Mutations in a minibinder against a Kordia HPt domain-containing protein

The target was an HPt domain-containing protein from Kordia.

Target sequence: MQLDSPNLSYIKELADGDAEFEASLIAILKKELPKEKEAFLESIRKQNYQNSAAHVHKIKHKISILGLEKSYDFAIAFEEDLKNDNPEQYDTFLKILQNMEEFLTTI

Starting binder sequence: MSEVEEAYETLKRLVKEGNEEEIEEFLLDLAKKVANGDEDLEYTEKAFRNFMKNYRDLVKKLPEWSEDELKALLKHLLKLYLKYLKSQ

Computed backbone of the complex, before any changes:
Amino acid sequence: MQLDSPNLSYIKELADGDAEFEASLIAILKKELPKEKEAFLESIRKQNYQNSAAHVHKIKHKISILGLEKSYDFAIAFEEDLKNDNPEQYDTFLKILQNMEEFLTTI
Amino acid sequence: MSEVEEAYETLKRLVKEGNEEEIEEFLLDLAKKVANGDEDLEYTEKAFRNFMKNYRDLVKKLPEWSEDELKALLKHLLKLYLKYLKSQ
């Protein structure tokens, strides 16, 4: 599966030149994404896939904010897989999270 | 600034309830206040509803935003609306 790359297109469009908002939103993503990733990983380790689906639901919001349209569509399907106790595509979702975190360190 | 914080607490409650119409009416009431006592309420309402045409999809997604994200967004939307008013 070819993953799209995180970007600032959505954030910049929404900010419409408001540099304070852009900086604030980026700072919030940097603070919140690691915590949400860890909660997701904990749920997977406990094989609590219903809870994992809830975490994916929260994280896909941040996926959309970082302009990841293809990854967002994947996250929708993965959330449903987890509701059916199927974590099979976990490695792909983890790669999406890694890409998001790596991108956030560069900005 | 204390007005933005009070507005945020109201917005947080309305977003939790999930009623898009109440959220839009709250934002309209707030827009009337930031218009600095604009006496032409009909013009203010028209301007706000035109401004909000570009944000209706955003309003639908507000329940997905974290509390910190909502607070930042509210401050931002108020700044954009004031800027929009000055350009009219």

Every structure and binding outcome here came from prediction, not from measurement.

The first mutant carried D68Q, in the binder's fourth helix. D68 lay against target I28 and formed a salt bridge with target K31, but also sat near the like charge of target E32. Swapped into the starting design, the mutation did not appreciably alter predicted binding. Q68 kept only the I28 contact, so losing an attraction and a repulsion together may have balanced out. The starting design remained the parent, the best design so far and the basis for the next mutant.

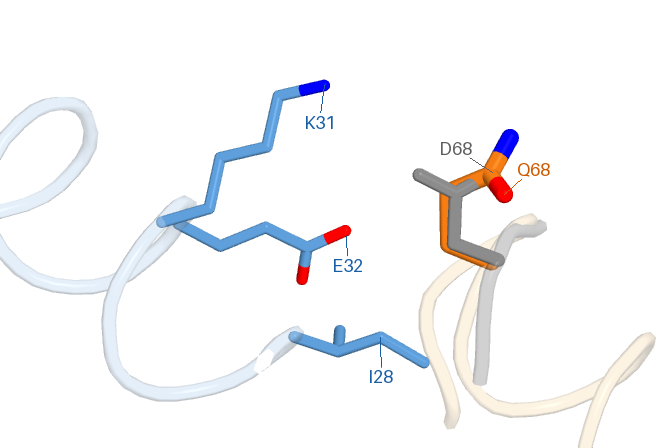
D68Q beside target I28, K31 and E32, with the old side chain in gray, the new one in orange and target residues in blue. Here and below, any dashes link polar atoms that lie close in one sampled model; a bond that most other predictions lack is treated as absent in the text.

L11F changed a first-helix leucine that had no lasting contact with the target. Predicted binding went up, and the mutant became the parent. F11 also stayed clear of the target, but binder K83 gained a salt bridge and a backbone hydrogen bond to target D16, while binder L73 left target L14. The larger side chain may have acted indirectly, by adjusting how the binder's helices packed.

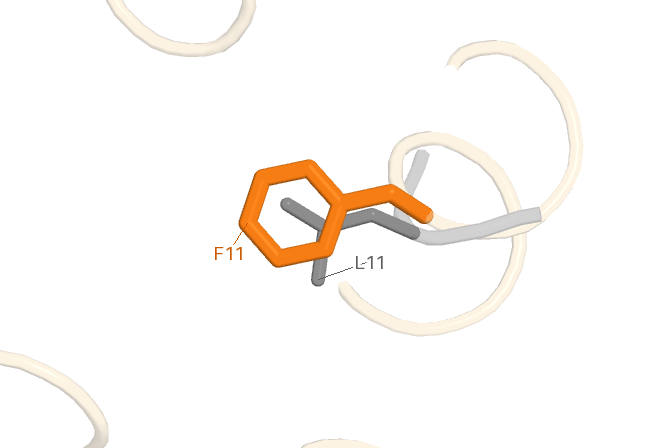
L11F, with no target residue near enough to be drawn.

W65V replaced a tryptophan in the loop before the fourth helix, where it rested on target L14 and H61. With this mutation, the modelled interaction was severely undermined. V65 reached only H61. Despite new contacts elsewhere, binder E69, A72 and K75 lost their respective links to target H61, F21 and E20. A small, branched side chain probably could not seat the loop as the broad ring had.

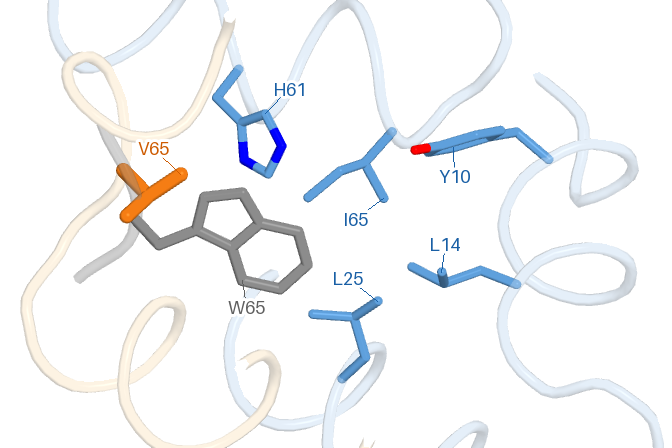
W65V with target Y10, L14, L25, H61 and I65.

K75H and H76W were made together in the fourth helix. K75 had a salt bridge to target E20, while H76 nestled among target L14, A15, D18 and F21, hydrogen bonding to D18 and the L14 backbone. With both changes, the binder was expected to bind worse. H75 made no stable contact, and W76 kept the packing but neither hydrogen bond. The lost polar interactions were a likely cause, though the cost could not be divided between the mutations.

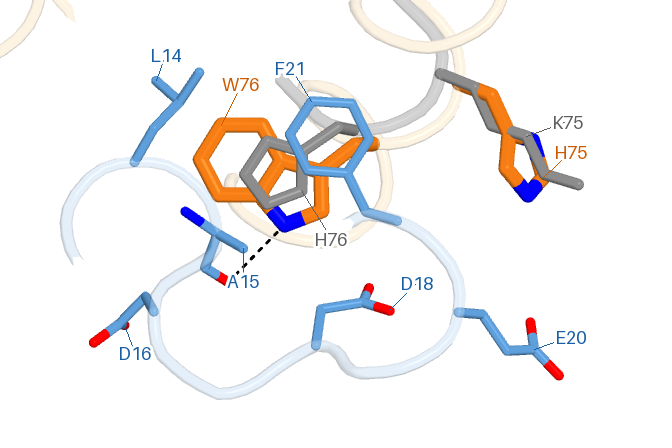
K75H and H76W with target L14, A15, D16, D18, E20 and F21.

K83R, farther along that helix, exchanged the lysine that held target D16 by a salt bridge and a backbone hydrogen bond. Placed in the parent, it left predicted binding about the same and was not kept. R83 made both interactions, so either positive side chain apparently suited this acidic loop residue.

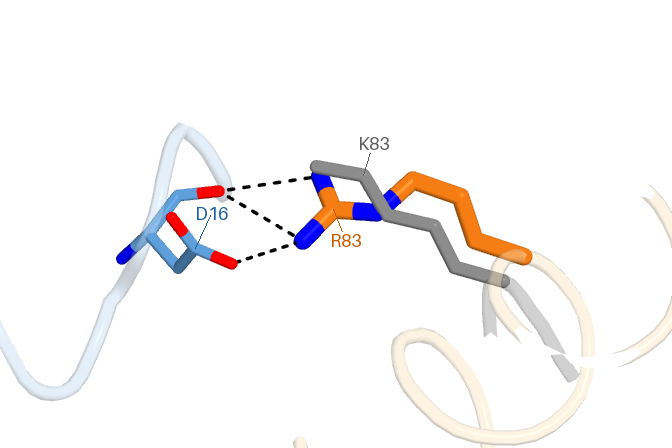
K83R with target D16.

The next mutant combined S66I with K75H. Binder S66, in the loop, had hydrogen bonded to target E32, and binder K75 had paired with target E20. Computed binding fell sharply. The mutant could not be placed reliably on the target, so its contacts were unknown. Isoleucine has no hydroxyl to offer a carboxylate, which may have compounded the loss of the lysine's charge, but S66I was never tried alone.

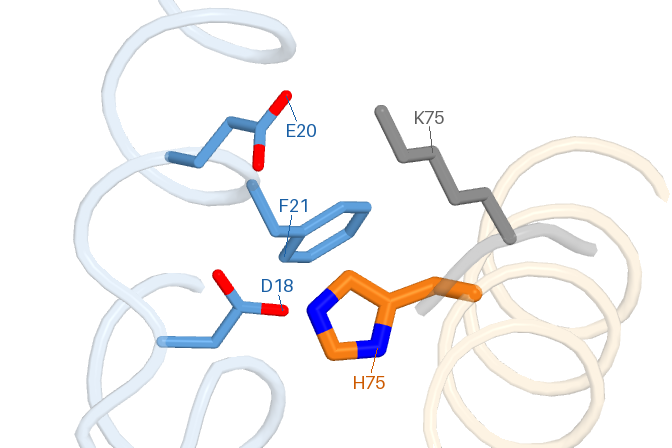
K75H with target D18, E20 and F21, the mutant laid onto the earlier design's pose.

K79A removed a fourth-helix lysine that bridged target D18 and E20. The predicted interaction was essentially undisturbed, and the parent was retained. A79 only grazed D18, and binder K83 lost its salt bridge to target D16. These ion pairs seemed to add little, as is common when water competes for the charges.

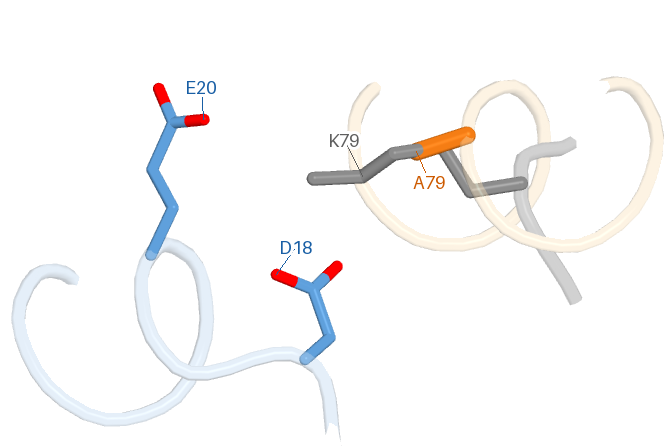
K79A with target D18 and E20.

W65Y returned to the loop tryptophan that lay on target L14 and H61. With tyrosine there, the binder was expected to bind about equally well, and the parent kept W65. Like valine, Y65 touched H61 but not L14. The difference between the two mutants therefore suggested that a large aromatic ring mattered more than the L14 contact itself.

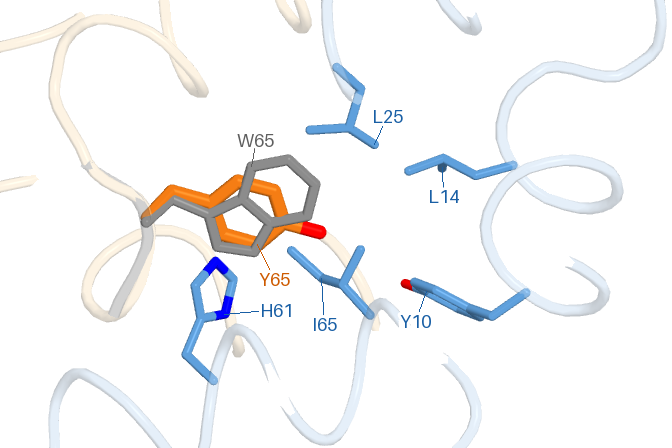
W65Y with target Y10, L14, L25, H61 and I65.

L73Y and K83S altered two fourth-helix residues, the leucine touching target F21 and the lysine bonded to target D16. Introduced into the parent, the pair impaired predicted binding. Y73 still met F21, whereas S83 had no lasting partner. Target L14 gained a contact with binder L58 and lost one with binder H76. Either the bulkier, more polar tyrosine or the release of D16 could have been responsible, although the D16 salt bridge had vanished in the K79A mutant without evident cost.

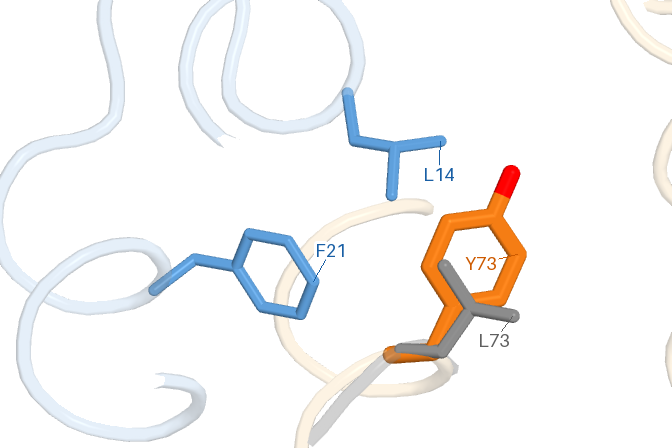
L73Y with target L14 and F21.

L80M and Y81F also came together in the fourth helix. L80 leaned on target D16, and Y81 had no persistent target contact. Predicted binding rose, and this mutant became the parent. M80 only brushed target A15, D16 and D18, F81 stayed off the target, and binder K83 lost both bonds to D16. The contacts did not explain the gain, and neither mutation could be credited alone.

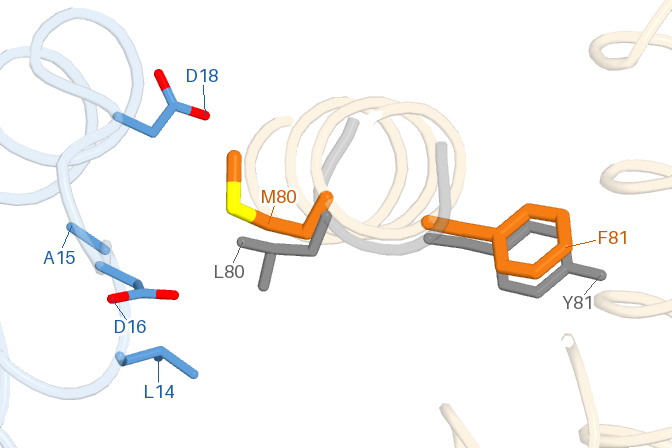
L80M and Y81F with target L14, A15, D16 and D18.

L73I replaced the leucine against target F21 with its isomer. The modelled interaction was about as strong as before, and the mutation was not carried forward. I73 touched target L14 as well as F21, suggesting that either aliphatic shape fitted this hydrophobic patch.

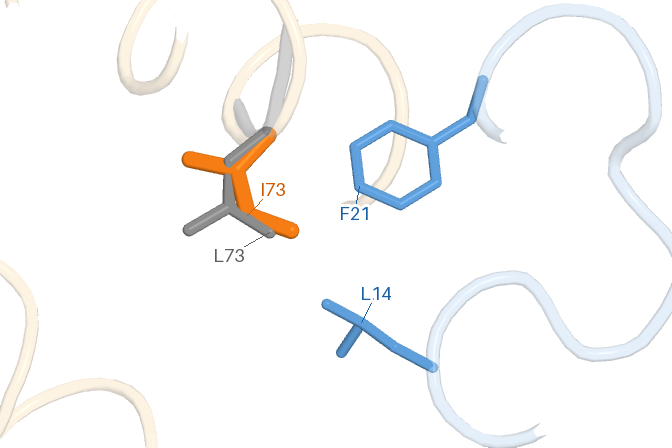
L73I with target L14 and F21.

E64D shortened a third-helix glutamate that lay against target H61. With this change, the binder was predicted to bind about as well, so the parent stood. D64 kept that contact and added a hydrogen bond to target H57, which perhaps only repaid the cost of displacing water.

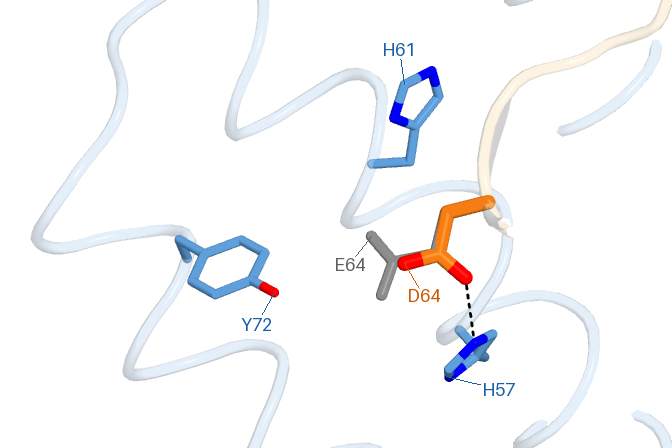
E64D with target H57, H61 and Y72.

E6K reversed a charge in the first helix, at a position with no regular target contact. Swapped into the parent, it made little difference to computed binding and was set aside. K6 found no partner on the target either, probably lying too far away for its charge to matter.

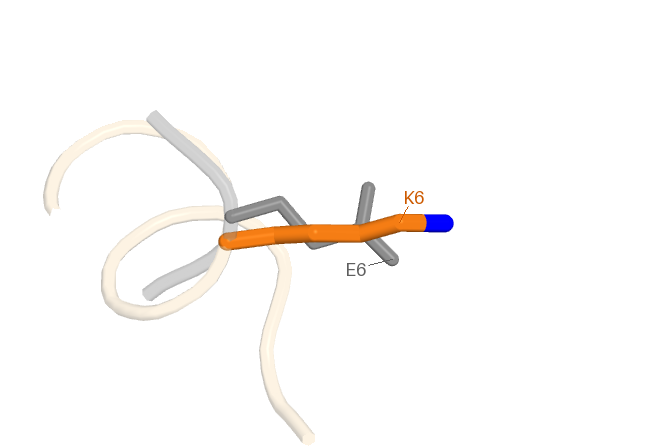
E6K, with no target residue near enough to be drawn.

S66D and H76K changed two hydrogen-bonding residues. The loop serine had bonded to target E32, and the histidine to target D18 and the L14 backbone while lying against A15, D18 and F21. Predicted binding dropped steeply. D66 gained a salt bridge to target K62 but sat near the negative charges of target E32 and E36, and binder D68 lost its bridge to target K31. K76 kept the packing, but traded the histidine's hydrogen bonds for one to the target A15 backbone and a salt bridge to D18. Repulsion at the loop and loss of the histidine's geometry were both plausible causes, and neither was isolated.

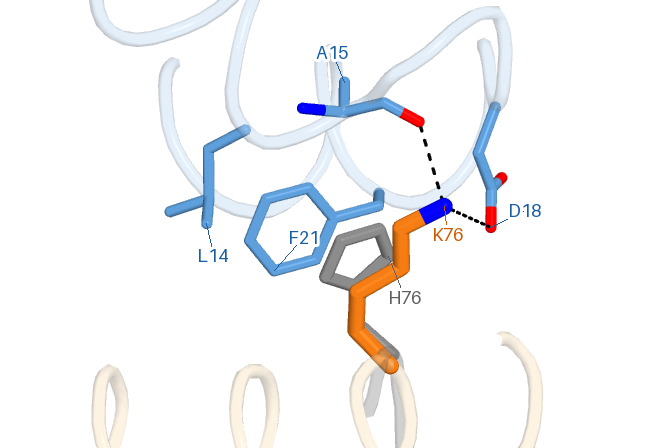
H76K with target L14, A15, D18 and F21.

E64Y put an aromatic ring in place of the glutamate beside target H61. The computed interaction was neither clearly reinforced nor undermined, and the parent was unchanged. Y64 lay against both target H57 and H61. Taken with E64D, this suggested a position that was fairly indifferent to size and to keeping its negative charge.

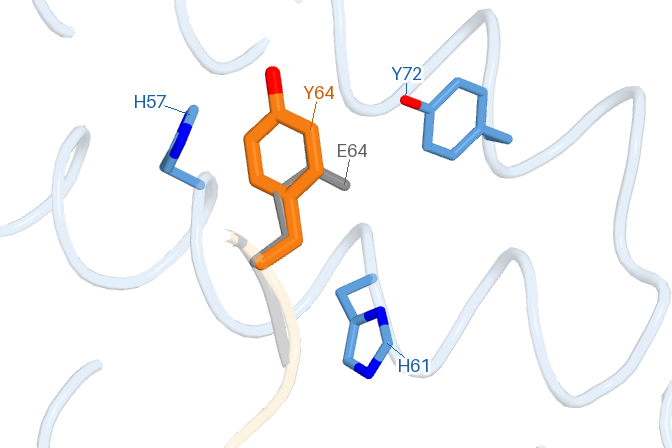
E64Y with target H57, H61 and Y72.

K79R exchanged the lysine paired with target D18 and E20 for another basic residue. With arginine there, the binder was expected to bind about equally well, and the mutation was not adopted. R79 kept both salt bridges and also pressed against E20, while binder K75 lost its own bridge to E20. The two basic side chains may simply have competed for one carboxylate.

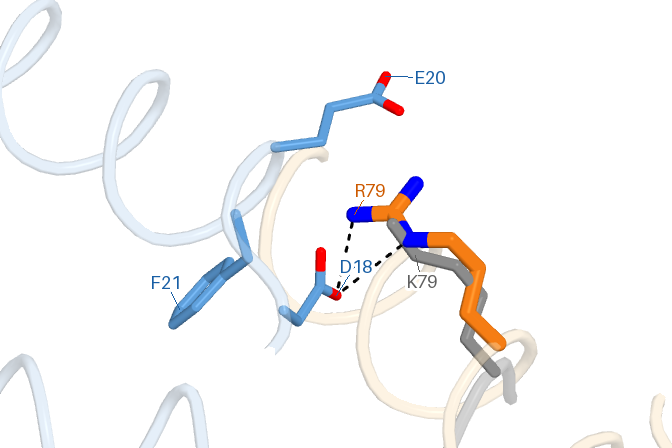
K79R with target D18, E20 and F21.

The best design overall carried L11F, L80M and Y81F. It was predicted to bind far better than the starting design, and its interface was modelled with confidence.

Final binder sequence: MSEVEEAYETFKRLVKEGNEEEIEEFLLDLAKKVANGDEDLEYTEKAFRNFMKNYRDLVKKLPEWSEDELKALLKHLLKMFLKYLKSQ

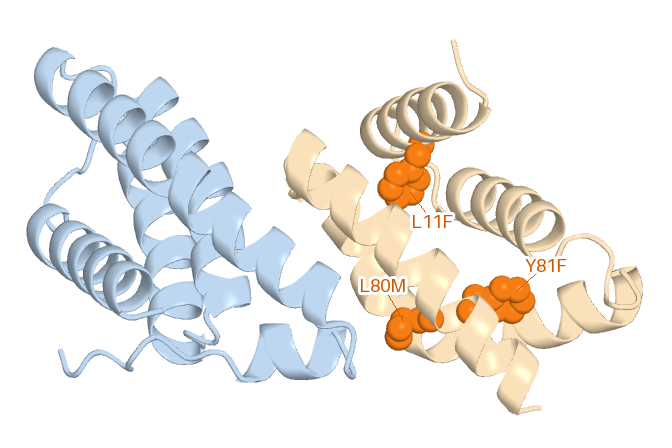
The whole final complex, with the target in pale blue, the binder in pale orange and the side chains that differ from the start as orange spheres.

The predictions favored a binder that met this target with its fourth helix and the preceding loop. They preferred a large aromatic residue, tryptophan or tyrosine, at binder position 65 against target H61. Binder A72 and an aliphatic residue at 73, leucine or isoleucine, covered target F21. Binder S66 hydrogen bonded to target E32, and binder H76 combined packing with hydrogen bonds to target D18 and the L14 backbone. Both appeared worth keeping, although the evidence came only from double mutants. Binder E69, never varied, linked to target H61 and K62, and binder K75 and K79 offered positive charge to the acidic patch of target D18 and E20.

Binder positions 64, 68 and 79 tolerated the substitutions tried, and extra contacts there brought no clear predicted benefit. The gains came instead from F11 and from M80 with F81, hydrophobic residues outside the interface or at its edge. The predictions argued against a small branched residue at binder position 65, against the pairing of Y73 with S83, and against combinations that gave up the hydrogen bonds of S66 or H76, particularly those that set a hydrophobic or acidic side chain at position 66, beside target E32.